# Substitutions in a nanobody against a Rossellomorea WGR domain-containing protein

Target, the WGR domain-containing protein: MIRMTKAVNGQLLFWEVWQEFNKQVFVQKGTVGSTGEKEEMRVKLFQSAEKVMKDLADEKARQGYEYHKEQDLFELIVRYEYDENQEWKETLEVKDEVEYILNEGLGTTGNGACFEGSLEAGRVSIVNYVVDVEKAITTINQELKKTASIEGRELAFFLEEDGEYISLDRKERTAK

Starting nanobody: EVQLVESGGGLVQAGGSLRLSCVASGINIEDKLLAWYRQPPGNERDWVATIIDDFTGYADSVKGRFTVSRDNAKNTLYLQMNSLEPEDTATYYCWDYSNKIWGQGTLVTVSS

Predicted structure:
């Protein structure tokens, strides 16, 4: 996958290109944190999909887009609790659903990717590498409200900064 | 143009309290990822507290003593500091992660 961004008037534009099976090349573009527009690109029979992707990226670079290096991504962990007495199959199914939701939400908004989560002591911790942390937390919080599988579970976020983690927990408030 | 302006710093005795304010202009602070940092004299800038929506986080050294909050109607971020200790002496800054903007800072001095 090639990920590129361009800063314009306080907004961060994104452009991404990746290859799927059988030389299917996809482009997605928009504003980081908003649902992008996806388009399939034609790859001719004798073309390299990798060369097509590179040529498209070179054109975007001429338009002022910059390659987004992996070291420029922020590590964001999403954590939720699971019942250790629940059947393992159900626990894994919920984790897979959450990972899918996170990966789709971040991917369609040009804001990085979700990695496989880990389970420990009644908690699932899912690592994400994101372009914009504020927008990622907003996206994740909104998307996870749409599923009943984790309804009522407390979410926590852990932001990596300079080798340490900032823990963000939901504070108690009076509902109305 | 985005601006952040801190106030409320001063000299206080150990065990005392202060409330810092960070007034924002050019942005609406509702739904923003905002933080307080502090820079002790001659040291690097340290994270103190962060807020987004109804999520908050605190450095271990200030947990239970400091509270971050916001007033959306006044477009203001607050840091309530209780049970102050001499090691809390620093210039306190507010930070907007999205716009990458620091305020000018407000000095807090805690005497023994």
């Amino acid at each position: 996958m090639i990920r590129m961004t361009k800063a314009v008037n306080g907004q961060l534009l994104f452009w991404e290109v990746w290859q799927e099976f059988n030389k299917q090349v996809f482009v997605q573009k928009g504003t980081v944190g908003s649902t992008g527009e996806k388009e399939e690109m034609r790859v001719k029979l004798f073309q390299s999909a990798e060369k097509v992707m590179k040529d498209l990226a070179d054109e975007k670079a001429r338009q002022g887009y910059e390659y987004h290096k992996e070291q420029d991504l922020f590590e964001l962990i999403v954590r939720y609790e699971y019942d250790e007495n629940q059947e393992w199959k159900e626990t894994l199914e919920v984790k897979d659903e959450v990972e899918y939701i996170l990966n789709e939400g971040l991917g369609t908004t040009g804001n990085g990717a979700c990695f496989e989560g880990s389970l420990e002591a009644g908690r699932v911790s899912i690592v994400n590498y994101v372009v914009d942390v504020e927008k990622a937390i907003t996206t994740i919080n909104q998307e996870l409200k749409k599923t009943a599988s984790i309804e009522g579970r407390e979410l926590a976020f852990f932001l990596e900064e300079d080798g340490e983690y900032i823990s963000l927990d939901r504070k108690e408030r009076t509902a109305k | 143009e985005v601006q952040l302006v801190e106030s409320g710093g001063g000299l206080v005795q150990a065990g005392g309290s202060l409330r810092l304010s960070c007034v924002a202009s050019g942005i609406n602070i509702e739904d923003k990822l905002l933080a307080w940092y502090r820079q002790p004299p001659g040291n690097e800038r340290d994270w103190v507290a962060t807020i987004i929506d109804d999520f908050t986080g605190y450095a271990d050294s200030v947990k239970g003593r400091f509270t971050v909050s916001r007033d959306n109607a006044k477009n203001t971020l607050y840091l309530q500091m209780n049970s102050l200790e001499p090691e809390d002496t620093a210039t306190y800054y507010c930070w907007d992660y999205s716009n990458k903007i620091w305020g000018q800072g407000t000095l807090v001095t805690v005497s023994s």

The site spans a target helix carrying V133, E134 and I137, and strands carrying F74, F157, L159, E161 and I166 through R170. The binder's CDR1 meets the helix, while CDR2 runs alongside target L168 to K171.

Numbering is sequential along each chain, without an antibody scheme. F74 and all residues numbered above 130 belong to the target, and the others named belong to the binder. All structures and outcomes are computed, and none is confirmed by experiment. Each mutant is compared with the parent, the best design so far.

## D54K+F55L

Binder D54 forms a salt bridge with target R170 and a backbone hydrogen bond with K171, while F55 lies against L155, F157 and L168 to R170. The mutant ranks far worse and cannot be placed reliably. Lysine may repel R170, and leucine may underfill the ring's space.

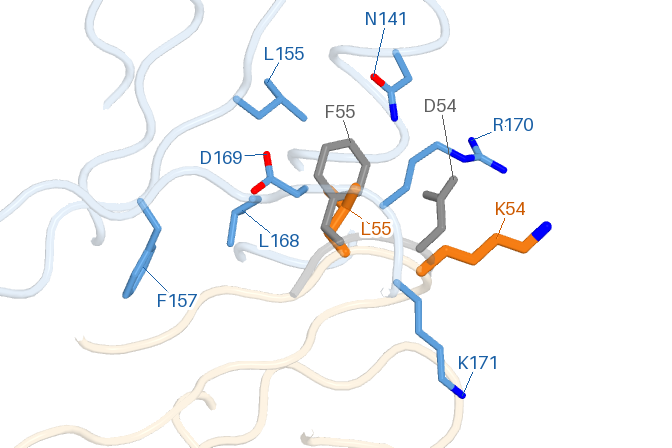
D54K+F55L near target F157 and R170, with old side chains gray, new ones orange and target residues blue. Here and below, any dashes link polar atoms that lie close in one sampled model; the discussion ignores those that don't recur across predictions.

## F55L+T56I+Y97K

Next to binder F55 and its hydrophobic patch, T56 pairs with the backbone of target D169. Y97 grazes L159, E161 and I166. Predicted binding is much worse, with no dependable arrangement to show which substitution is responsible.

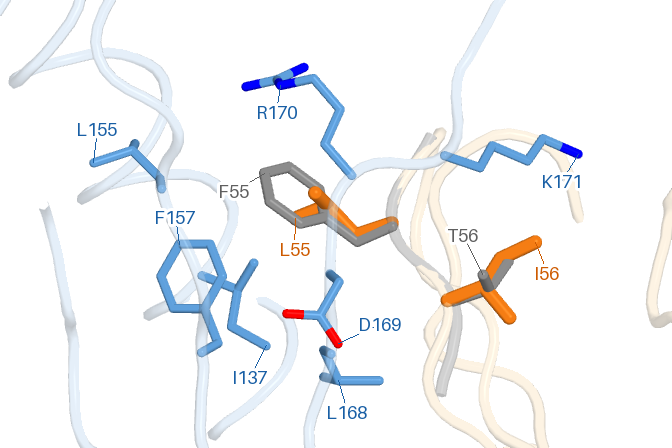
F55L+T56I laid onto the parent's pose, near target F157, L168 and D169.

## D54L+T56Q+S98N

Binder D54 and T56 hold target D169 to K171, and S98 hydrogen-bonds to E134. The modelled interface deteriorates sharply. Both CDR2 backbone bonds survive, but the binder shifts, losing the R170 salt bridge and the bonds from positions 32, 33 and 98 to E134. Releasing that glutamate plausibly contributes.

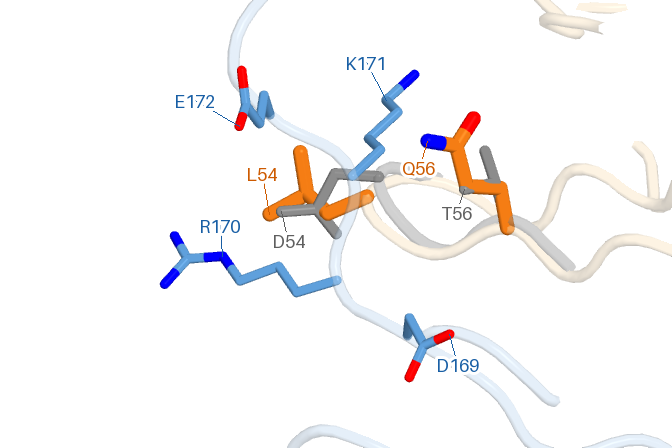
D54L+T56Q near target D169 to E172, with the parent laid onto the new pose.

## D31E+Y58K

Binder D31 only brushes target E134, as Y58 does S167. This mutant ranks better and becomes the parent. E31 lightly touches E134 and T138, and K58 has no stable partner, so the contacts leave the gain unexplained.

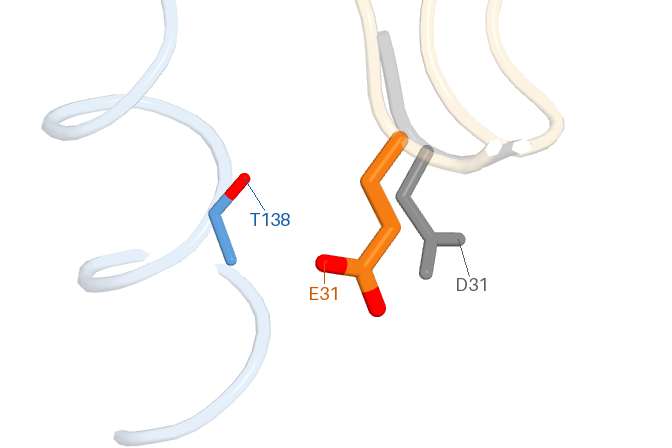
D31E beside target T138.

## D53Q+D54Y+F55Y

In this parent, D53 hydrogen-bonds to target N141, D54 pairs with R170, and F55 rests against F157 and L168. The mutant ranks far lower, and its placement is uncertain. Removing two acids near R170 and K171 may hurt, as may adding a hydroxyl to a hydrophobic patch.

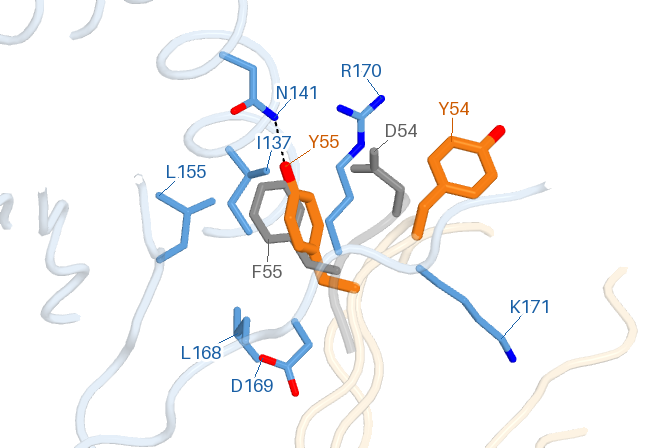
D54Y+F55Y near target N141, L168 and R170.

## E31D+I52F+Y97V

Binder I52 sits against target E134 and I137. E31 skims the same helix, and Y97 skims E161 and I166. The modelled interface improves, making this the parent, with D31 restored and K58 retained.

F52 keeps the helix contacts and also reaches L168, while V97 stays peripheral. Binder L33 gains L168 too, and W95 replaces Y37 as the hydrogen-bond partner of E161. The larger ring probably helps bridge helix and strand, though its effect is not isolated.

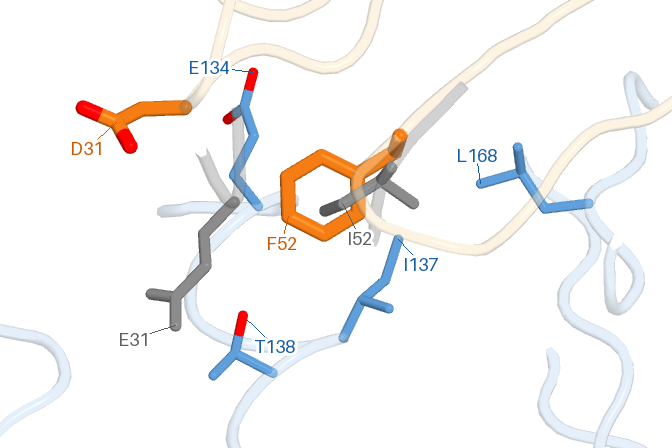
E31D+I52F with target E134, I137, T138 and L168.

## F52I+K58Y+V97R

Binder F52 spans target E134, I137 and L168, whereas K58 and V97 make only glancing contacts. The mutant is predicted to bind far worse. R97 gains a salt bridge to E161, but the binder moves, I52 meets only V133, and K32 loses E134. The new charge pair apparently cannot offset these losses.

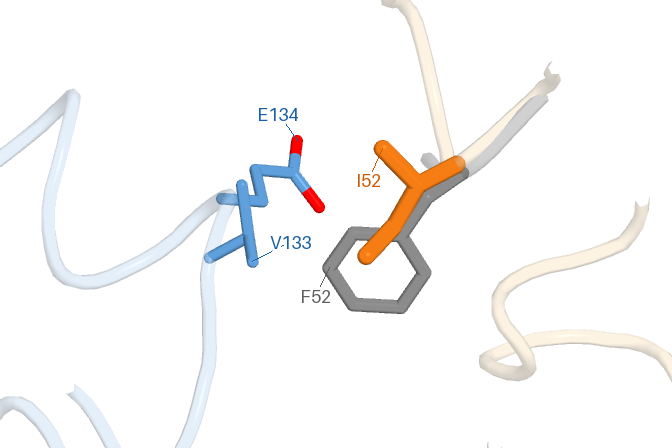
F52I near target V133 and E134, with the parent laid onto the new pose.

## T50L+T56W

Binder T50 touches target L168, and T56 bonds to the D169 backbone while leaning on K171. The pair ranks much lower. In a shifted pose, L50 meets I166, W56 lacks the backbone bond, and both L33 and F52 leave L168. The added bulk may push CDR2 out of register.

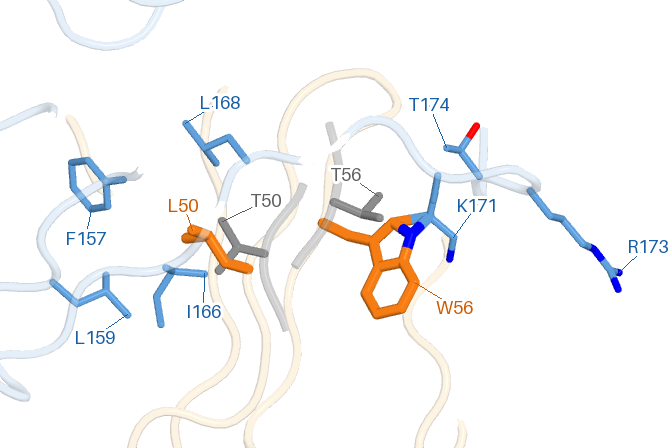
T50L+T56W near target I166, L168 and K171.

## K32N+T56Y

Binder K32 forms a salt bridge with target E134, and T56 contacts D169 and K171. Predicted binding is worse. Y56 preserves the backbone bond but loses the K171 contact, and neutral N32 hardly reaches E134. The missing charge pair is a likely contributor.

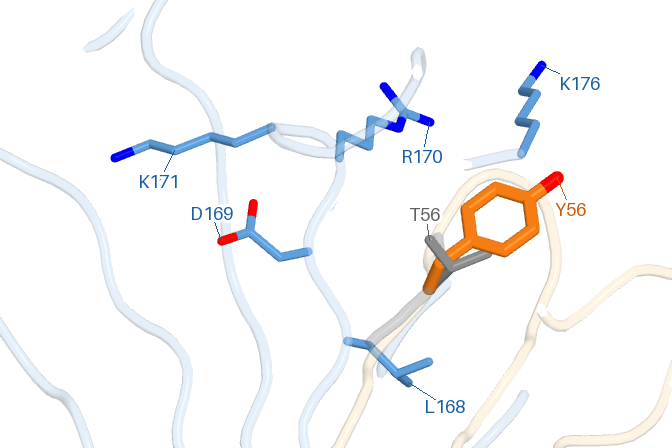
T56Y beside target D169 and K171.

## T50N+D54W+S98R

Binder T50 rests on target L168, D54 bonds to the K171 backbone, and S98 bonds to E134. The mutant ranks far worse and yields no trustworthy complex. Arginine may be too long to replace the serine, and asparagine may suit L168 poorly.

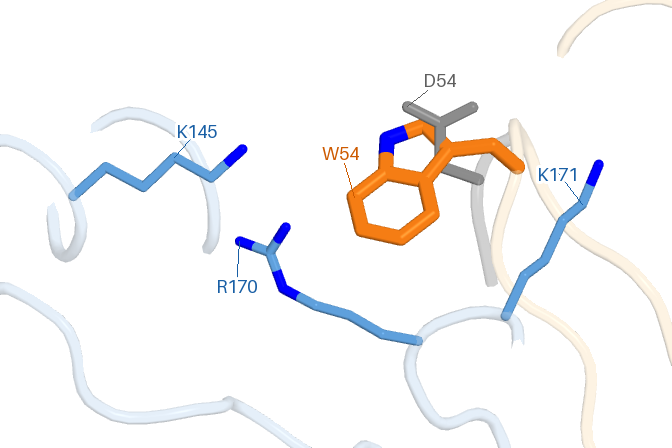
D54W laid onto the parent's pose, near target K145, R170 and K171.

## K32H+L33I+G57N

Binder K32 and the L33 backbone both engage target E134, the L33 side chain meets V133 and L168, and G57 lies close to S167. The ranking falls steeply, with no settled pose. Mostly neutral histidine would weaken the salt bridge, and isoleucine's branching could disturb the neighboring fit.

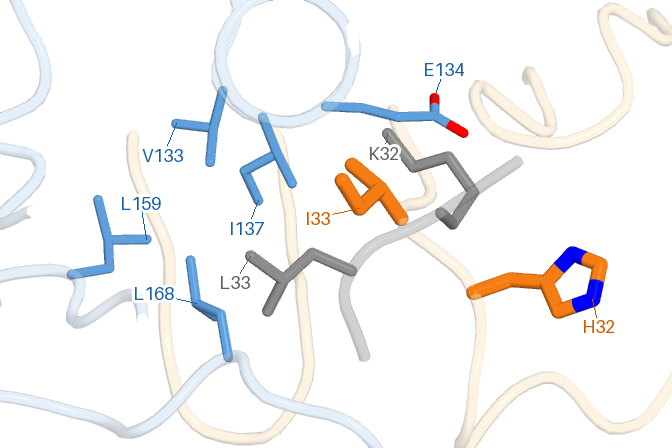
K32H+L33I near target V133, E134 and L168.

## I51L+D54I

Binder I51 grazes target L168 and K171, while D54 holds K171 backbone to backbone. The mutant ranks about the same, and the parent stays. L51 remains marginal, I54 loses the bond, and F55 gains I137. Aspartate at 54 therefore seems dispensable in this parent.

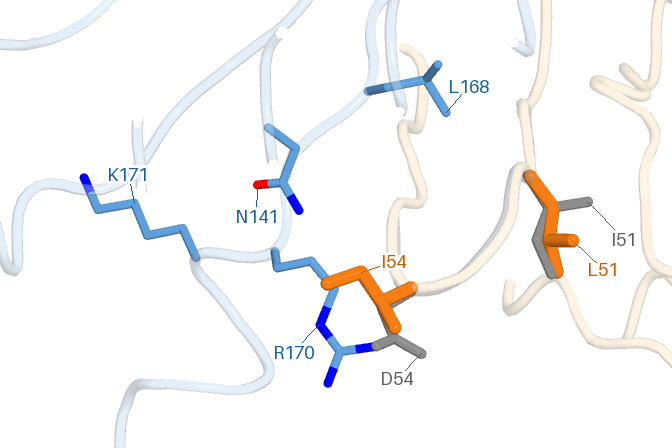
I51L+D54I near target L168, R170 and K171.

## F55S+V97Y

Binder F55 nestles among target N141, F157 and L168 to R170, while V97 only skirts F74 and nearby strand residues. The modelled interface deteriorates greatly. The binder repositions, with S55 on S167, Y97 on F74 and F157, and K32 parted from E134. Serine is probably too small and polar to anchor CDR2.

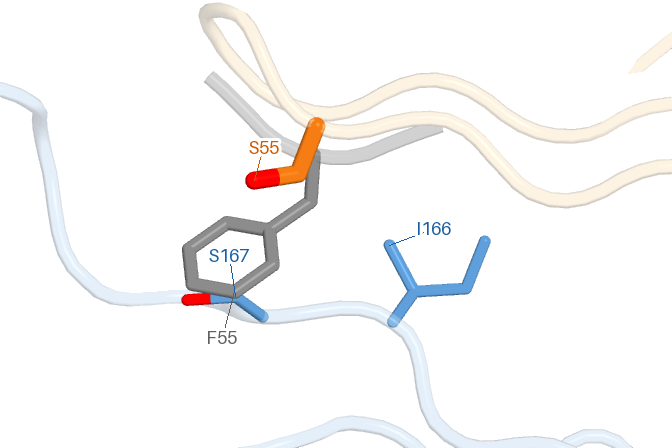
F55S near target I166 and S167, with the parent laid onto the new pose.

## D53E+G57H+S98H

Binder D53 brushes target K171, G57 brushes S167 and L168, and S98 hydrogen-bonds to E134. This combination ranks much worse. No reliable pose emerges, so crowding by histidines in place of small residues is only a possible cause.

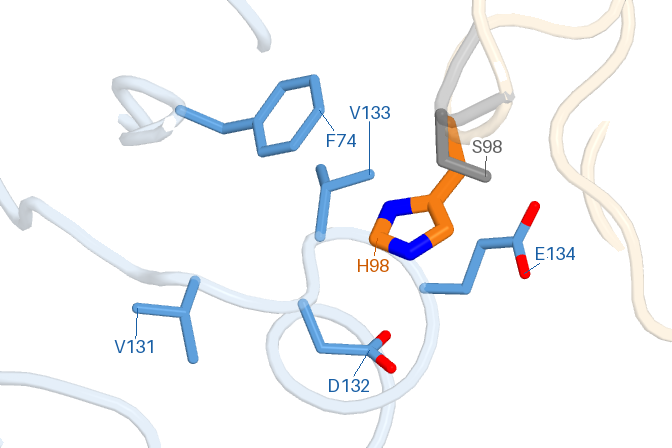
S98H near target F74, V133 and E134.

## F55L+V97Y

Leucine replaces the binder ring lying on target F157 and L168, and tyrosine replaces the lightly engaged V97. The mutant is predicted to bind far worse. The pose shifts, with L55 keeping L168 to R170 but losing N141 and F157, and Y97 meeting L159. Hydrophobicity without the ring's reach seems insufficient, although V97Y may share the cost.

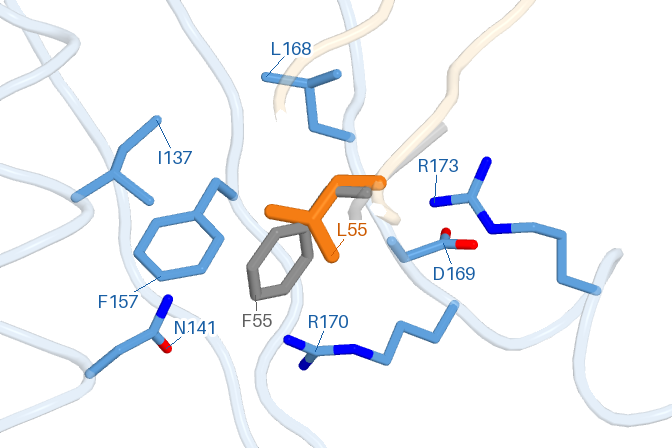
F55L among target N141, F157, L168 and R170.

## L33H+F52Y+F55R

Binder L33, F52 and F55 all converge on target L168. The mutant ranks far lower, and its position on the target is unresolved. Each substitution adds polarity, which probably suits this largely hydrophobic surface poorly.

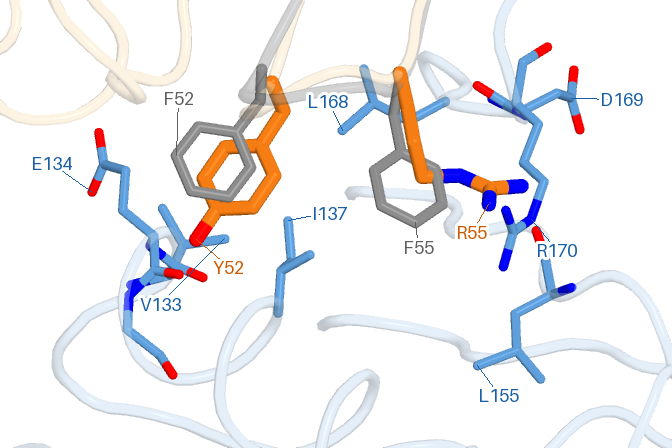
F52Y+F55R laid onto the parent's pose, near target I137, L168 and R170.

## The resulting design: I52F+Y58K+Y97V

The best design overall: EVQLVESGGGLVQAGGSLRLSCVASGINIEDKLLAWYRQPPGNERDWVATIFDDFTGKADSVKGRFTVSRDNAKNTLYLQMNSLEPEDTATYYCWDVSNKIWGQGTLVTVSS

It ranks far better than the starting nanobody, and its interface is predicted with confidence.

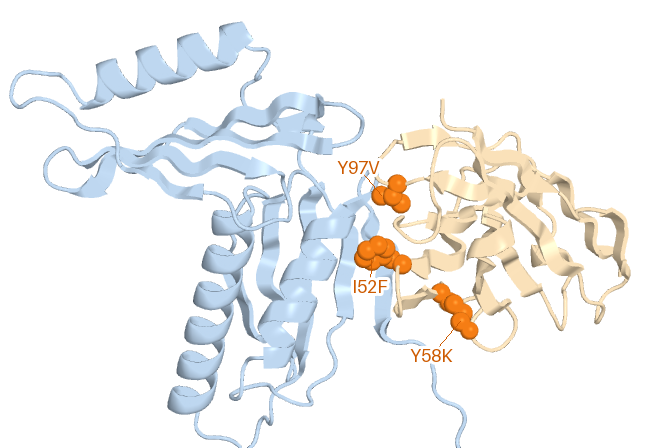
The final complex, with the target pale blue, the binder pale orange and side chains that differ from the start as orange spheres.

## What this target wants

The predictions favor a hydrophobic cluster of binder L33, F52 and F55 around target L168, extending to V133, I137 and F157, with binder W47 on I166. They also favor polar partners for target E134: a positive K32, the L33 backbone and a small hydrogen-bonding S98. Compact residues at binder positions 50, 56 and 57 appear to suit backbone pairing with target D169.

Binder positions 51 and 54 tolerate the aliphatic pair tried, and K58 and V97 accompany gains while making little contact. Because substitutions always come in groups, individual roles remain inferences. The predictions argue against replacing F55, making the cluster polar, adding bulk beside the target strand or stripping E134 of its partners.